The target is a bacterial protein annotated as containing a type I restriction enzyme R protein N-terminal domain: MNNDINPPETISDFITGRPLPNEGAEANRQAVERYLVGEKAFQPADIDVNYPIAVMLGTEIYRSRIDLIVHVSGRIVMAIKCAAGSLESRQREIVAGARLLTSYQVPLSVVSDGRTAVVYDTVSGKKIGTGMDAIPGRKAAVQLARNTEFVPYPADRHERESIIFKSYDAMNVNITRKEAG

The starting binder is a 124-residue nanobody: EVQLVESGGGLVQPGGSLRLSCAASGFNFDASQMSWVRQAPGKGLEWVAVIIGAGNPTDYVDSVKGRFTISRDNAKKSLYLQMNSLRAEDTAVYYCARIRGWDPDSDTYEFDVRGQGTLVTVSS

Predicted starting complex, target first:
């Protein structure tokens, strides 16, 4: 079957059912969503799409979204950037996001285009795996949630990390292809 | 058995103050982004203030900036709204809510849990 015959202008998000443009980074996020559910045994309810994040820059708030978060056993265990370009250039953004997202550092920071991935340990910032198979499946994620000491990012480093997050996040918006409806 | 229970509403004169409280149970409150939302008589639901799990940053709808303060105590699993300089237009049922998502184009939040609400009436 030819899947590219007159592709629709919009598609439904695999997790949320909401309409979205059929292009660019949105298509990559759909591939990652399908992979998490179909190949890694996560349930749709384990995954939040376009999850809100807010950081402080001096007296100003910067609001944005993390493409995907994965939660199991009452803990967010992965924050995922769904990229359209170079994956490793997104490391600093997703690691900063995962450090600042909530009351504790989310242990895994992932960048993926749906075809491959890079997985980082959020606390250290170090790469710990490459390839879609490096993303843990649900059983491994539950064990991670059980075995991780979830600690906050140090308060005296928050402003520097917030600047890093905003700097990369704002550039990503400009890189992403945009279409009028 | 996720529960959010609001309290602290009542009748107050314009210019007065109230402090709303919300007791949370049955979920990981510490990781959750939370909001106070309100529904004025005959109107739709409006988000008022938001707070992330760490307790800051916070954000407010323009009409309450400088007058309302959202805060949380993660040890007590509690969310608060300090409302100062109250106006008749603040009259509403106020709900504690857990945030699931945010759409920047419409500036709307998606909530997957909210409490029963507490009535605030601002009247002479």
């Amino acid at each position: 079957m030819n899947n590219d015959i007159n592709p629709p202008e919009t598609i439904s998000d695999f997790i949320t059912g909401r309409p979205l443009p059929n292009e660019g980074a949105e298509a990559n996020r759909q591939a990652v969503e399908r992979y998490l559910v179909g190949e890694k045994a996560f349930q749709p309810a384990d995954i939040d799409v376009n999850y809100p994040i807010a950081v402080m820059l001096g007296t100003e708030i910067y609001r944005s979204r993390i493409d995907l978060i994965v939660h199991v056993s009452g803990r967010i265990v992965m924050a995922i950037k769904c990229a359209a370009g170079s994956l490793e250039s997104r490391q600093r953004e997703i690691v900063a996001g995962a450090r600042l997202l909530t009351s504790y550092q989310v242990p895994l920071s992932v960048v993926s285009d749906g075809r491959t991935a890079v997985v980082y340990d959020t606390v250290s910032g170090k790469k710990i795996g490459t390839g879609m198979d490096a993303i843990p499946g649900r059983k491994a994620a539950v064990q991670l949630a059980r075995n991780t000491e979830f600690v906050p990012y140090p308060a005296d480093r928050h402003e520097r990390e917030s600047i890093i997050f905003k700097s990369y996040d704002a550039m990503n918006v400009n890189i992403t292809r945009k279409e009028a409806g | 058995e996720v529960q959010l229970v609001e309290s602290g509403g009542g009748l107050v004169q314009p210019g007065g103050s109230l402090r709303l409280s919300c007791a949370a149970s049955g979920f990981n409150f510490d990781a959750s982004q939370m909001s106070w939302v309100r529904q004025a008589p005959g109107k739709g639901l409006e988000w008022v203030a938001v707070i992330i799990g760490a307790g800051n940053p916070t954000d407010y709808v323009d009409s309450v900036k400088g007058r309302f303060t959202i805060s949380r105590d993660n040890a007590k699993k509690s969310l608060y709204l300090q409302m100062n300089s109250l106006r008749a237009e603040d009259t509403a049922v106020y709900y504690c809510a857990r945030i699931r998502g945010w759409d920047p184009d419409s500036d709307t939040y998606e909530f997957d849990v909210r409490g029963q609400g507490t009535l605030v009436t601002v009247s002479s």

The site centers on target strands that carry Pro52, Ala54, Met56, Ile61 and Arg63. Around them lie Arg18, a stretch from Leu100 to Tyr104, and a helix bearing His158. All three of the nanobody's binding loops, CDR1 to CDR3, touch the target. Residues are numbered sequentially along each chain, not by an antibody scheme. Every structure and binding outcome here is a computed prediction, with no experimental measurement behind it.

Each mutant is compared with the parent sequence, the best design so far. The first has leucine in place of Arg100 in CDR3 and is predicted to bind far more weakly. The arginine forms a salt bridge with target Asp48, which uncharged leucine cannot do. The mutant has no reliable placement on the target, so the missing charge is only a plausible cause.

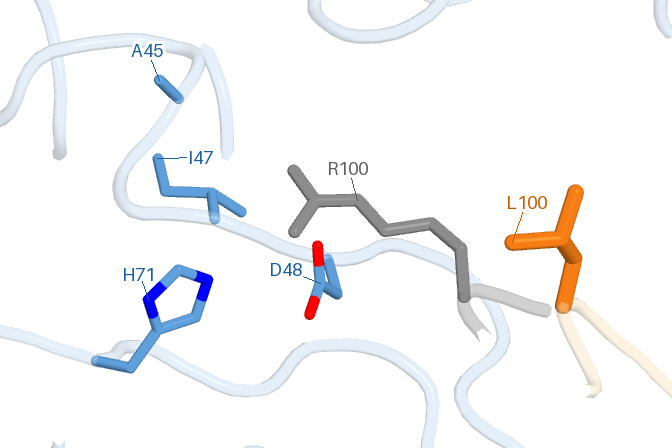
Leucine (orange) in place of binder Arg100 (gray), with target Ala45, Ile47, Asp48 and His71 in blue. Only one of the repeated predictions is pictured each time, with dashes for its possible hydrogen bonds; the text goes by what most predictions agree on, which may be fewer bonds.

Phenylalanine in place of Asp107, also in CDR3, ranks worse. The aspartate pairs with target Arg63. An aromatic ring can stack against arginine, but the model finds no convincing complex for this mutant, which suggests that a negative charge serves better here.

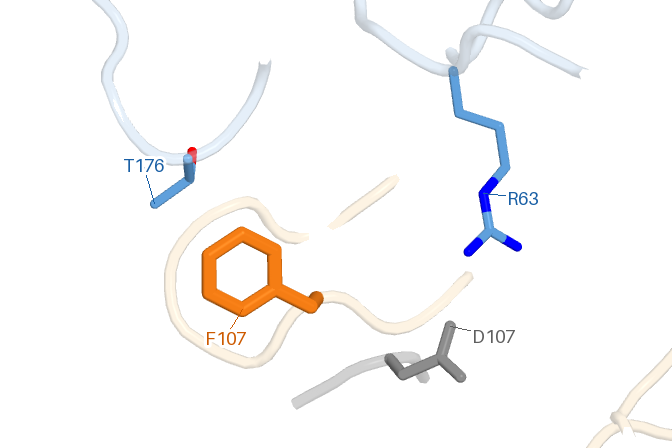
Phenylalanine in place of binder Asp107, near target Arg63 and Thr176.

Serine in place of Gly53 in CDR2 comes with two CDR3 changes, arginine in place of Ile99 and lysine in place of Arg100. Together they are predicted to be strongly deleterious. In the parent sequence, Gly53 grazes target Thr102 and Ser103, while Ile99 rests against target Pro52. Lysine preserves the positive charge at position 100, but arginine brings a charge to a nonpolar contact. The binding mode becomes uncertain, and the blame cannot be divided among the changes.

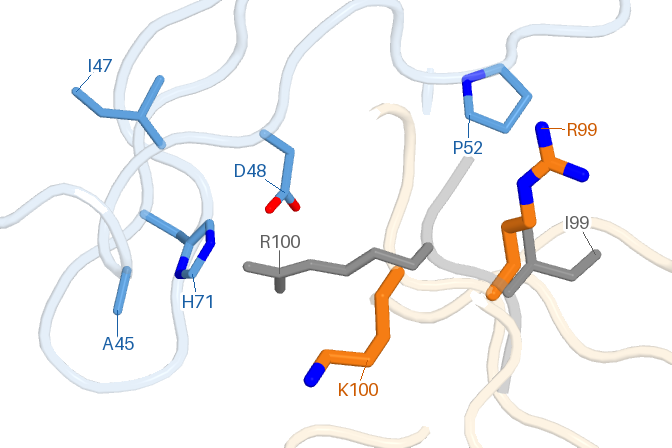
Lysine in place of binder Arg100 and arginine in place of Ile99, laid onto the parent's pose near target Asp48 and Pro52.

With lysine in place of Asp30 in CDR1, the nanobody is expected to be a weaker binder. Asp30 hydrogen-bonds to target Ser103 through its backbone, which lysine could also do in principle. The charge reversal may be responsible, but there is no dependable model of the complex to show how.

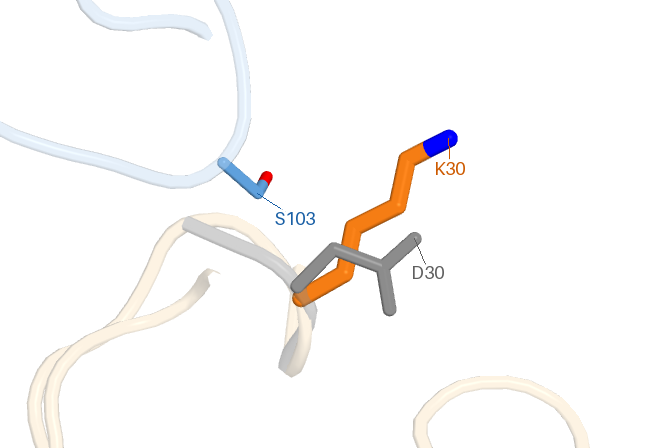
Lysine in place of binder Asp30, beside target Ser103.

Aspartate in place of Asn56 in CDR2 ranks far better, and this mutant becomes the parent sequence. Neither residue keeps a steady contact with the target, so the differences appear elsewhere. Binder Gln33 gains a hydrogen bond to the backbone of target Leu101, binder Ala54 forms a backbone hydrogen bond with target Leu100, and binder Ile52 settles against target Ala54. Binder Pro57 leaves target Val55, and binder Trp102 leaves target Pro52. The aspartate may help indirectly, by altering how CDR2 sits.

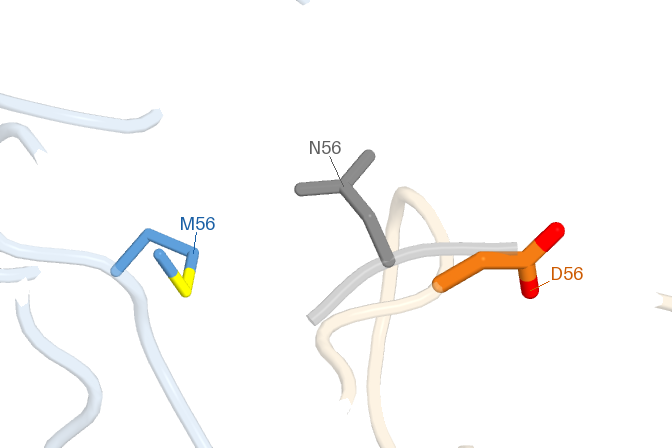
Aspartate in place of binder Asn56, with target Met56.

Serine in place of Asp59 in CDR2 is predicted to bind much more weakly. The aspartate lies against target Ile61 and forms a salt bridge with target Arg63, whereas the short, neutral serine hardly reaches either. The newly gained hydrogen bonds to target Leu100 and Leu101 also disappear, suggesting that this salt bridge helps position the surrounding loops.

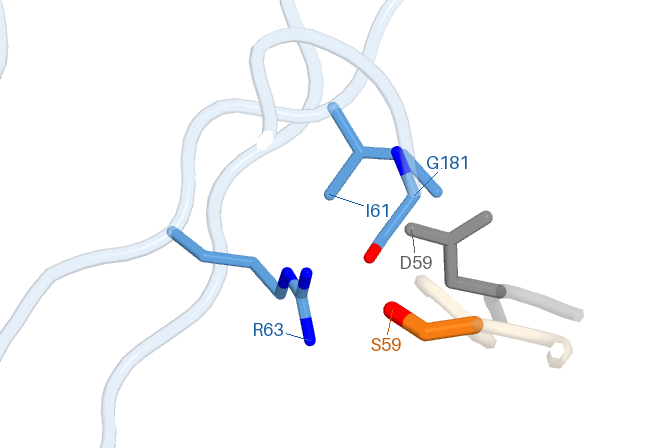
Serine in place of binder Asp59, with target Ile61, Arg63 and Gly181.

A mutant with a change in each loop has aspartate in place of Asn28, proline in place of Ala54 and asparagine in place of Gly101. It ranks far worse. Binder Asp28 trades a hydrogen bond to the backbone of target Gly74 for a salt bridge with target Arg75, and Asn101 only skims the surface. Pro54 touches target Leu100, Thr102 and His158 but loses the backbone bond to Leu100, perhaps because proline has no amide hydrogen to donate. A backbone bond between binder Trp102 and target Asn50 goes too. Any of the changes could contribute.

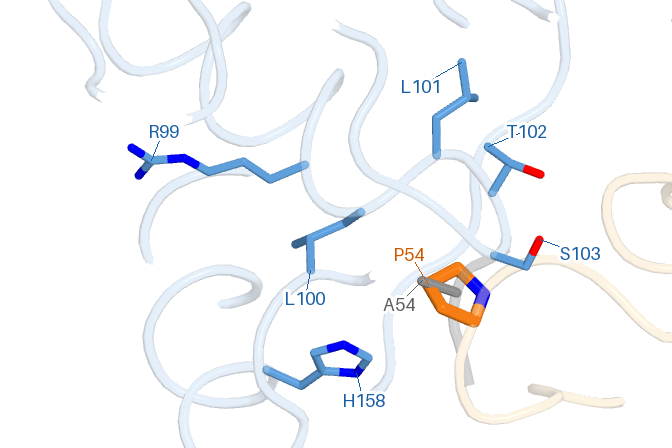
Proline in place of binder Ala54, with target Arg99 through Ser103 and His158.

Serine in place of Thr108 in CDR3 is predicted to be neutral. Neither side chain has a lasting target contact, so removing a methyl group seems to matter little. The parent sequence keeps its threonine.

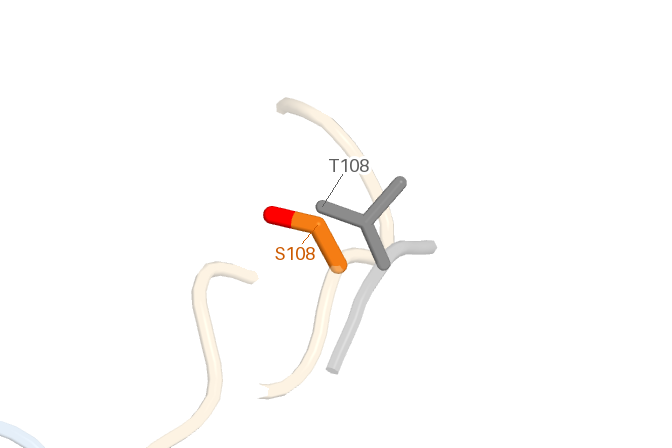
Serine in place of binder Thr108, with no target residue close enough to draw.

Leucine in place of Ile52 in CDR2 is expected to make a weaker binder. Both isomers touch target Ala54, but the mutant loses the hydrogen bonds to target Leu101 and Asn50, along with the contact between binder Ile99 and target Pro52. Extra packing by Trp102 does not appear to compensate. Isoleucine branches closer to the backbone, and that shape may support its neighbors better.

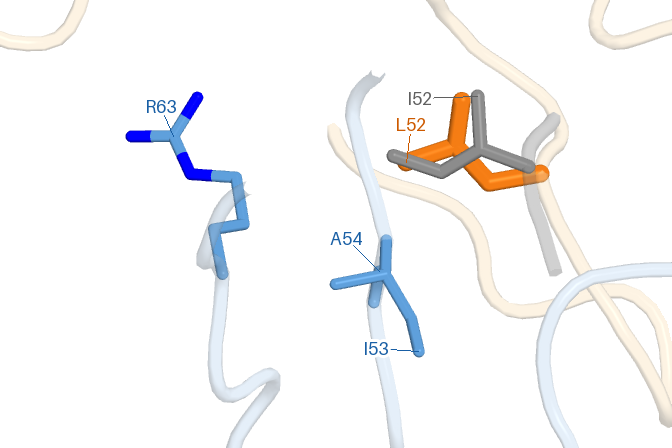
Leucine in place of binder Ile52, near target Ile53, Ala54 and Arg63.

Combining leucine in place of Ile52, glycine in place of Trp102 and phenylalanine in place of Asp107 is predicted to be highly deleterious. No trustworthy pose emerges. The leucine and phenylalanine each rank worse alone, and glycine removes the large ring that lies across target Arg63 and Ser64, probably adding to the damage.

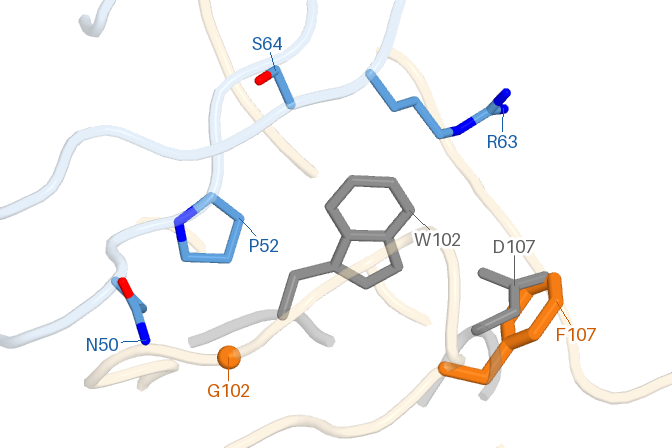
Glycine in place of binder Trp102 and phenylalanine in place of Asp107, with target Asn50, Pro52, Arg63 and Ser64.

With glutamate in place of Gly55, serine in place of Gly101 and tyrosine in place of Trp102, the nanobody is predicted to bind more tightly, and all three changes carry forward. Where the glycines only brush the surface, Glu55 in CDR2 now meets target His158 and Ser101 in CDR3 meets target Asn50. Tyr102 retains the tryptophan's backbone bond and packing, while adding contact with target Pro52 and a hydrogen bond to target Arg63. The cost falls on CDR1, where Asp30 and Ala31 lose their contacts with target Thr102 to Tyr104. Each change looks useful, but none is tested alone.

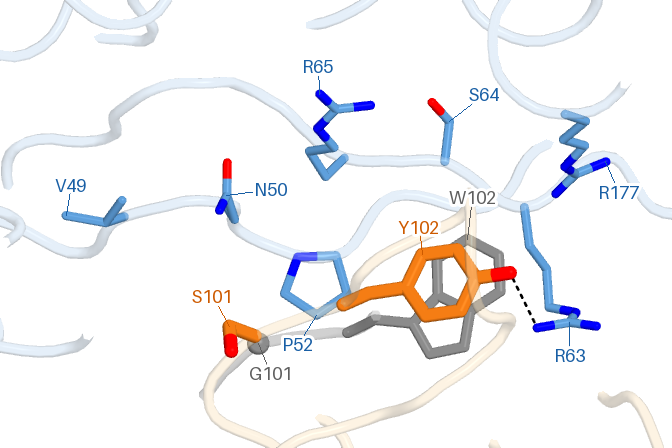
Tyrosine in place of binder Trp102 and serine in place of Gly101, with target residues including Asn50, Pro52, Arg63 and Ser64.

Tyrosine in place of Ile52, leucine in place of Asp105 and glutamine in place of Asp107 together rank far worse than this new parent sequence. Tyr52 lies against target Ile53 and Ala54, and position 105 in CDR3 stays at the fringe of the interface. Target Arg63, however, loses its salt bridge with binder Asp107, its hydrogen bond with Tyr102 and its contact with framework Trp47. That disruption is a likely cause, though the changes are not separated.

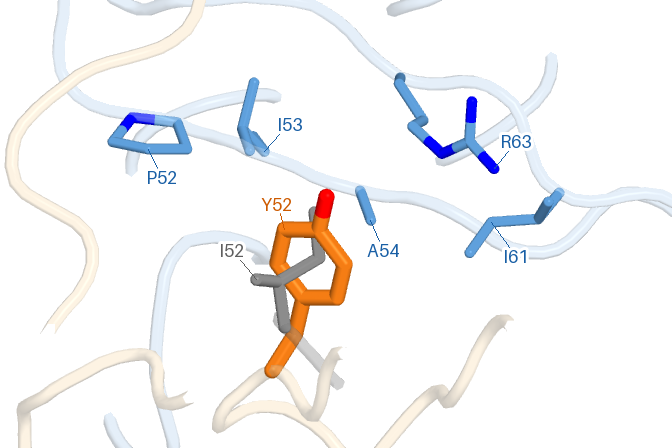
Tyrosine in place of binder Ile52, among target Pro52, Ile53, Ala54, Ile61 and Arg63.

Methionine in place of Ile52 is predicted to be deleterious. It keeps the contact with target Ala54 and exchanges Arg63 for Ile53. CDR1 gains hydrogen bonds, but binder Glu55 leaves target His158 and binder Arg100 loses its salbridge with target Asp48. As with leucine, a differently shaped hydrophobic side chain seems to disturb contacts well beyond its own.

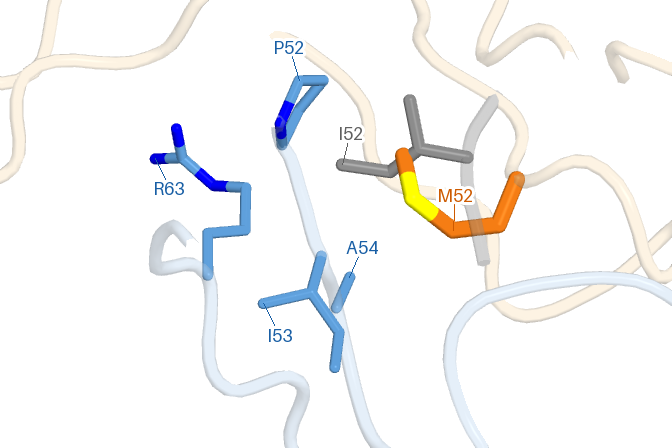
Methionine in place of binder Ile52, with target Pro52, Ile53, Ala54 and Arg63.

Lysine in place of Val50 in CDR2, with aspartate in place of Ser101 and leucine in place of Pro104 in CDR3, is expected to give a much weaker binder. In the parent sequence, Val50 sits just within reach of target Arg63, Ser101 touches target Asn50, and Pro104 rests on target Arg65 while its backbone bonds to target Arg177. Lysine might repel Arg63, and losing proline might loosen the loop. Both ideas are tentative, because the mutant cannot be placed with confidence.

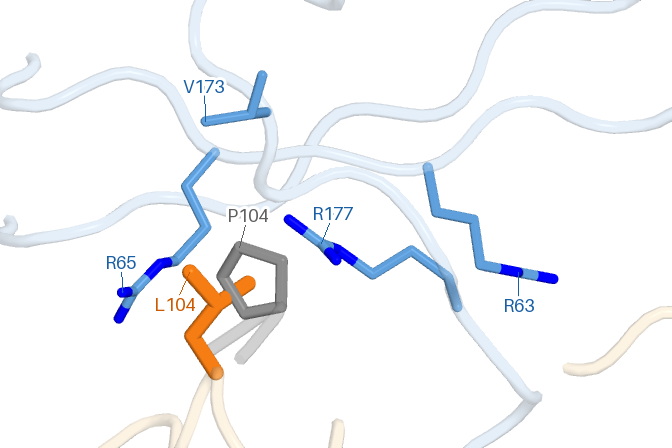
Leucine in place of binder Pro104, near target Arg63, Arg65, Val173 and Arg177.

Alanine in place of Pro57 in CDR2 is predicted to be beneficial and is kept. The smaller residue still touches target Met56 and Ile61, though no longer target Ala54. Binder Gln33 gives up its hydrogen bond to the backbone of target Pro52, but Asp30 and Ala31 recover their contacts with target Thr102 to Tyr104. Releasing proline's backbone constraint may allow CDR1 and CDR2 to fit at the same time.

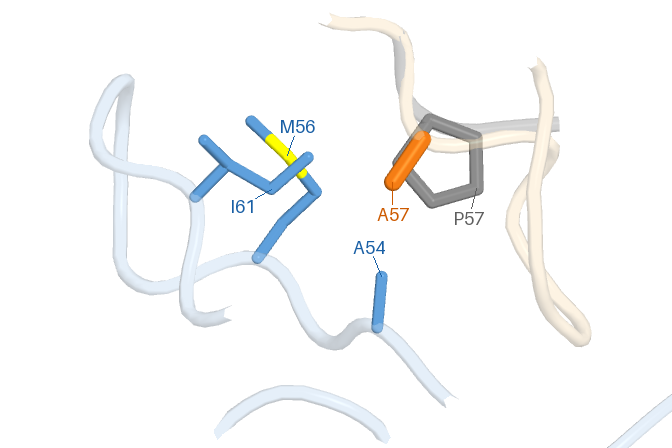
Alanine in place of binder Pro57, with target Ala54, Met56 and Ile61.

This mutant is the best design overall, ranking far better than the start and having a confidently predicted interface. It carries Asp56, Glu55, Ala57, Ser101 and Tyr102: EVQLVESGGGLVQPGGSLRLSCAASGFNFDASQMSWVRQAPGKGLEWVAVIIGAEDATDYVDSVKGRFTISRDNAKKSLYLQMNSLRAEDTAVYYCARIRSYDPDSDTYEFDVRGQGTLVTVSS

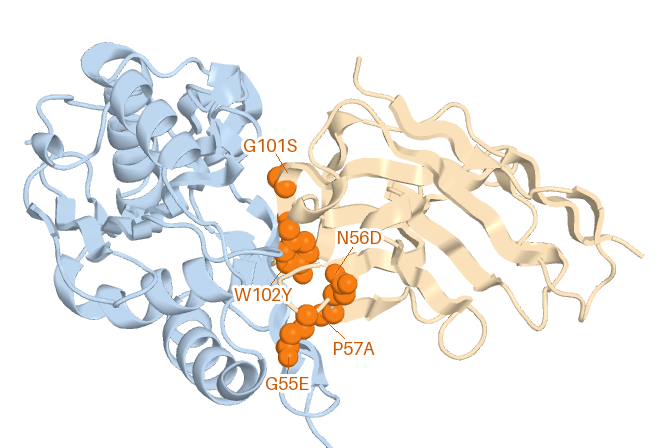
The whole final complex, with the target in pale blue, the binder in pale orange and the side chains that differ from the start as orange spheres.

Above all, the predictions favor a binder that surrounds target Arg63, using the negative charges of Asp59 and Asp107 and the aromatic side chains of Trp47, Tyr102 and Tyr109. Further acidic residues reach outward, Glu110 to target Arg18 and Glu55 to target His158. Nonpolar binder residues cover the strands: Ile52 and Ile99 around target Pro52, Pro104 on target Arg65, and a small Ala57 on target Met56 and Ile61. Backbone hydrogen bonds from binder positions 30, 31 and 54 hold the target's Leu100 to Ser103 stretch, helped by Gln33, while Ser101 and the backbone of Tyr102 engage target Asn50. Aspartate is favored at binder position 56 despite having no steady contact.

The predictions argue against removing the acids at binder positions 59 and 107, reversing the charge at 30, or reshaping Ile52. They also favor keeping Arg100 over leucine, although its salt bridge is not among the final model's contacts. Proline at 54, lysine at 50 and glycine at 102 deserve caution too, with the caveat that each appears only alongside other changes.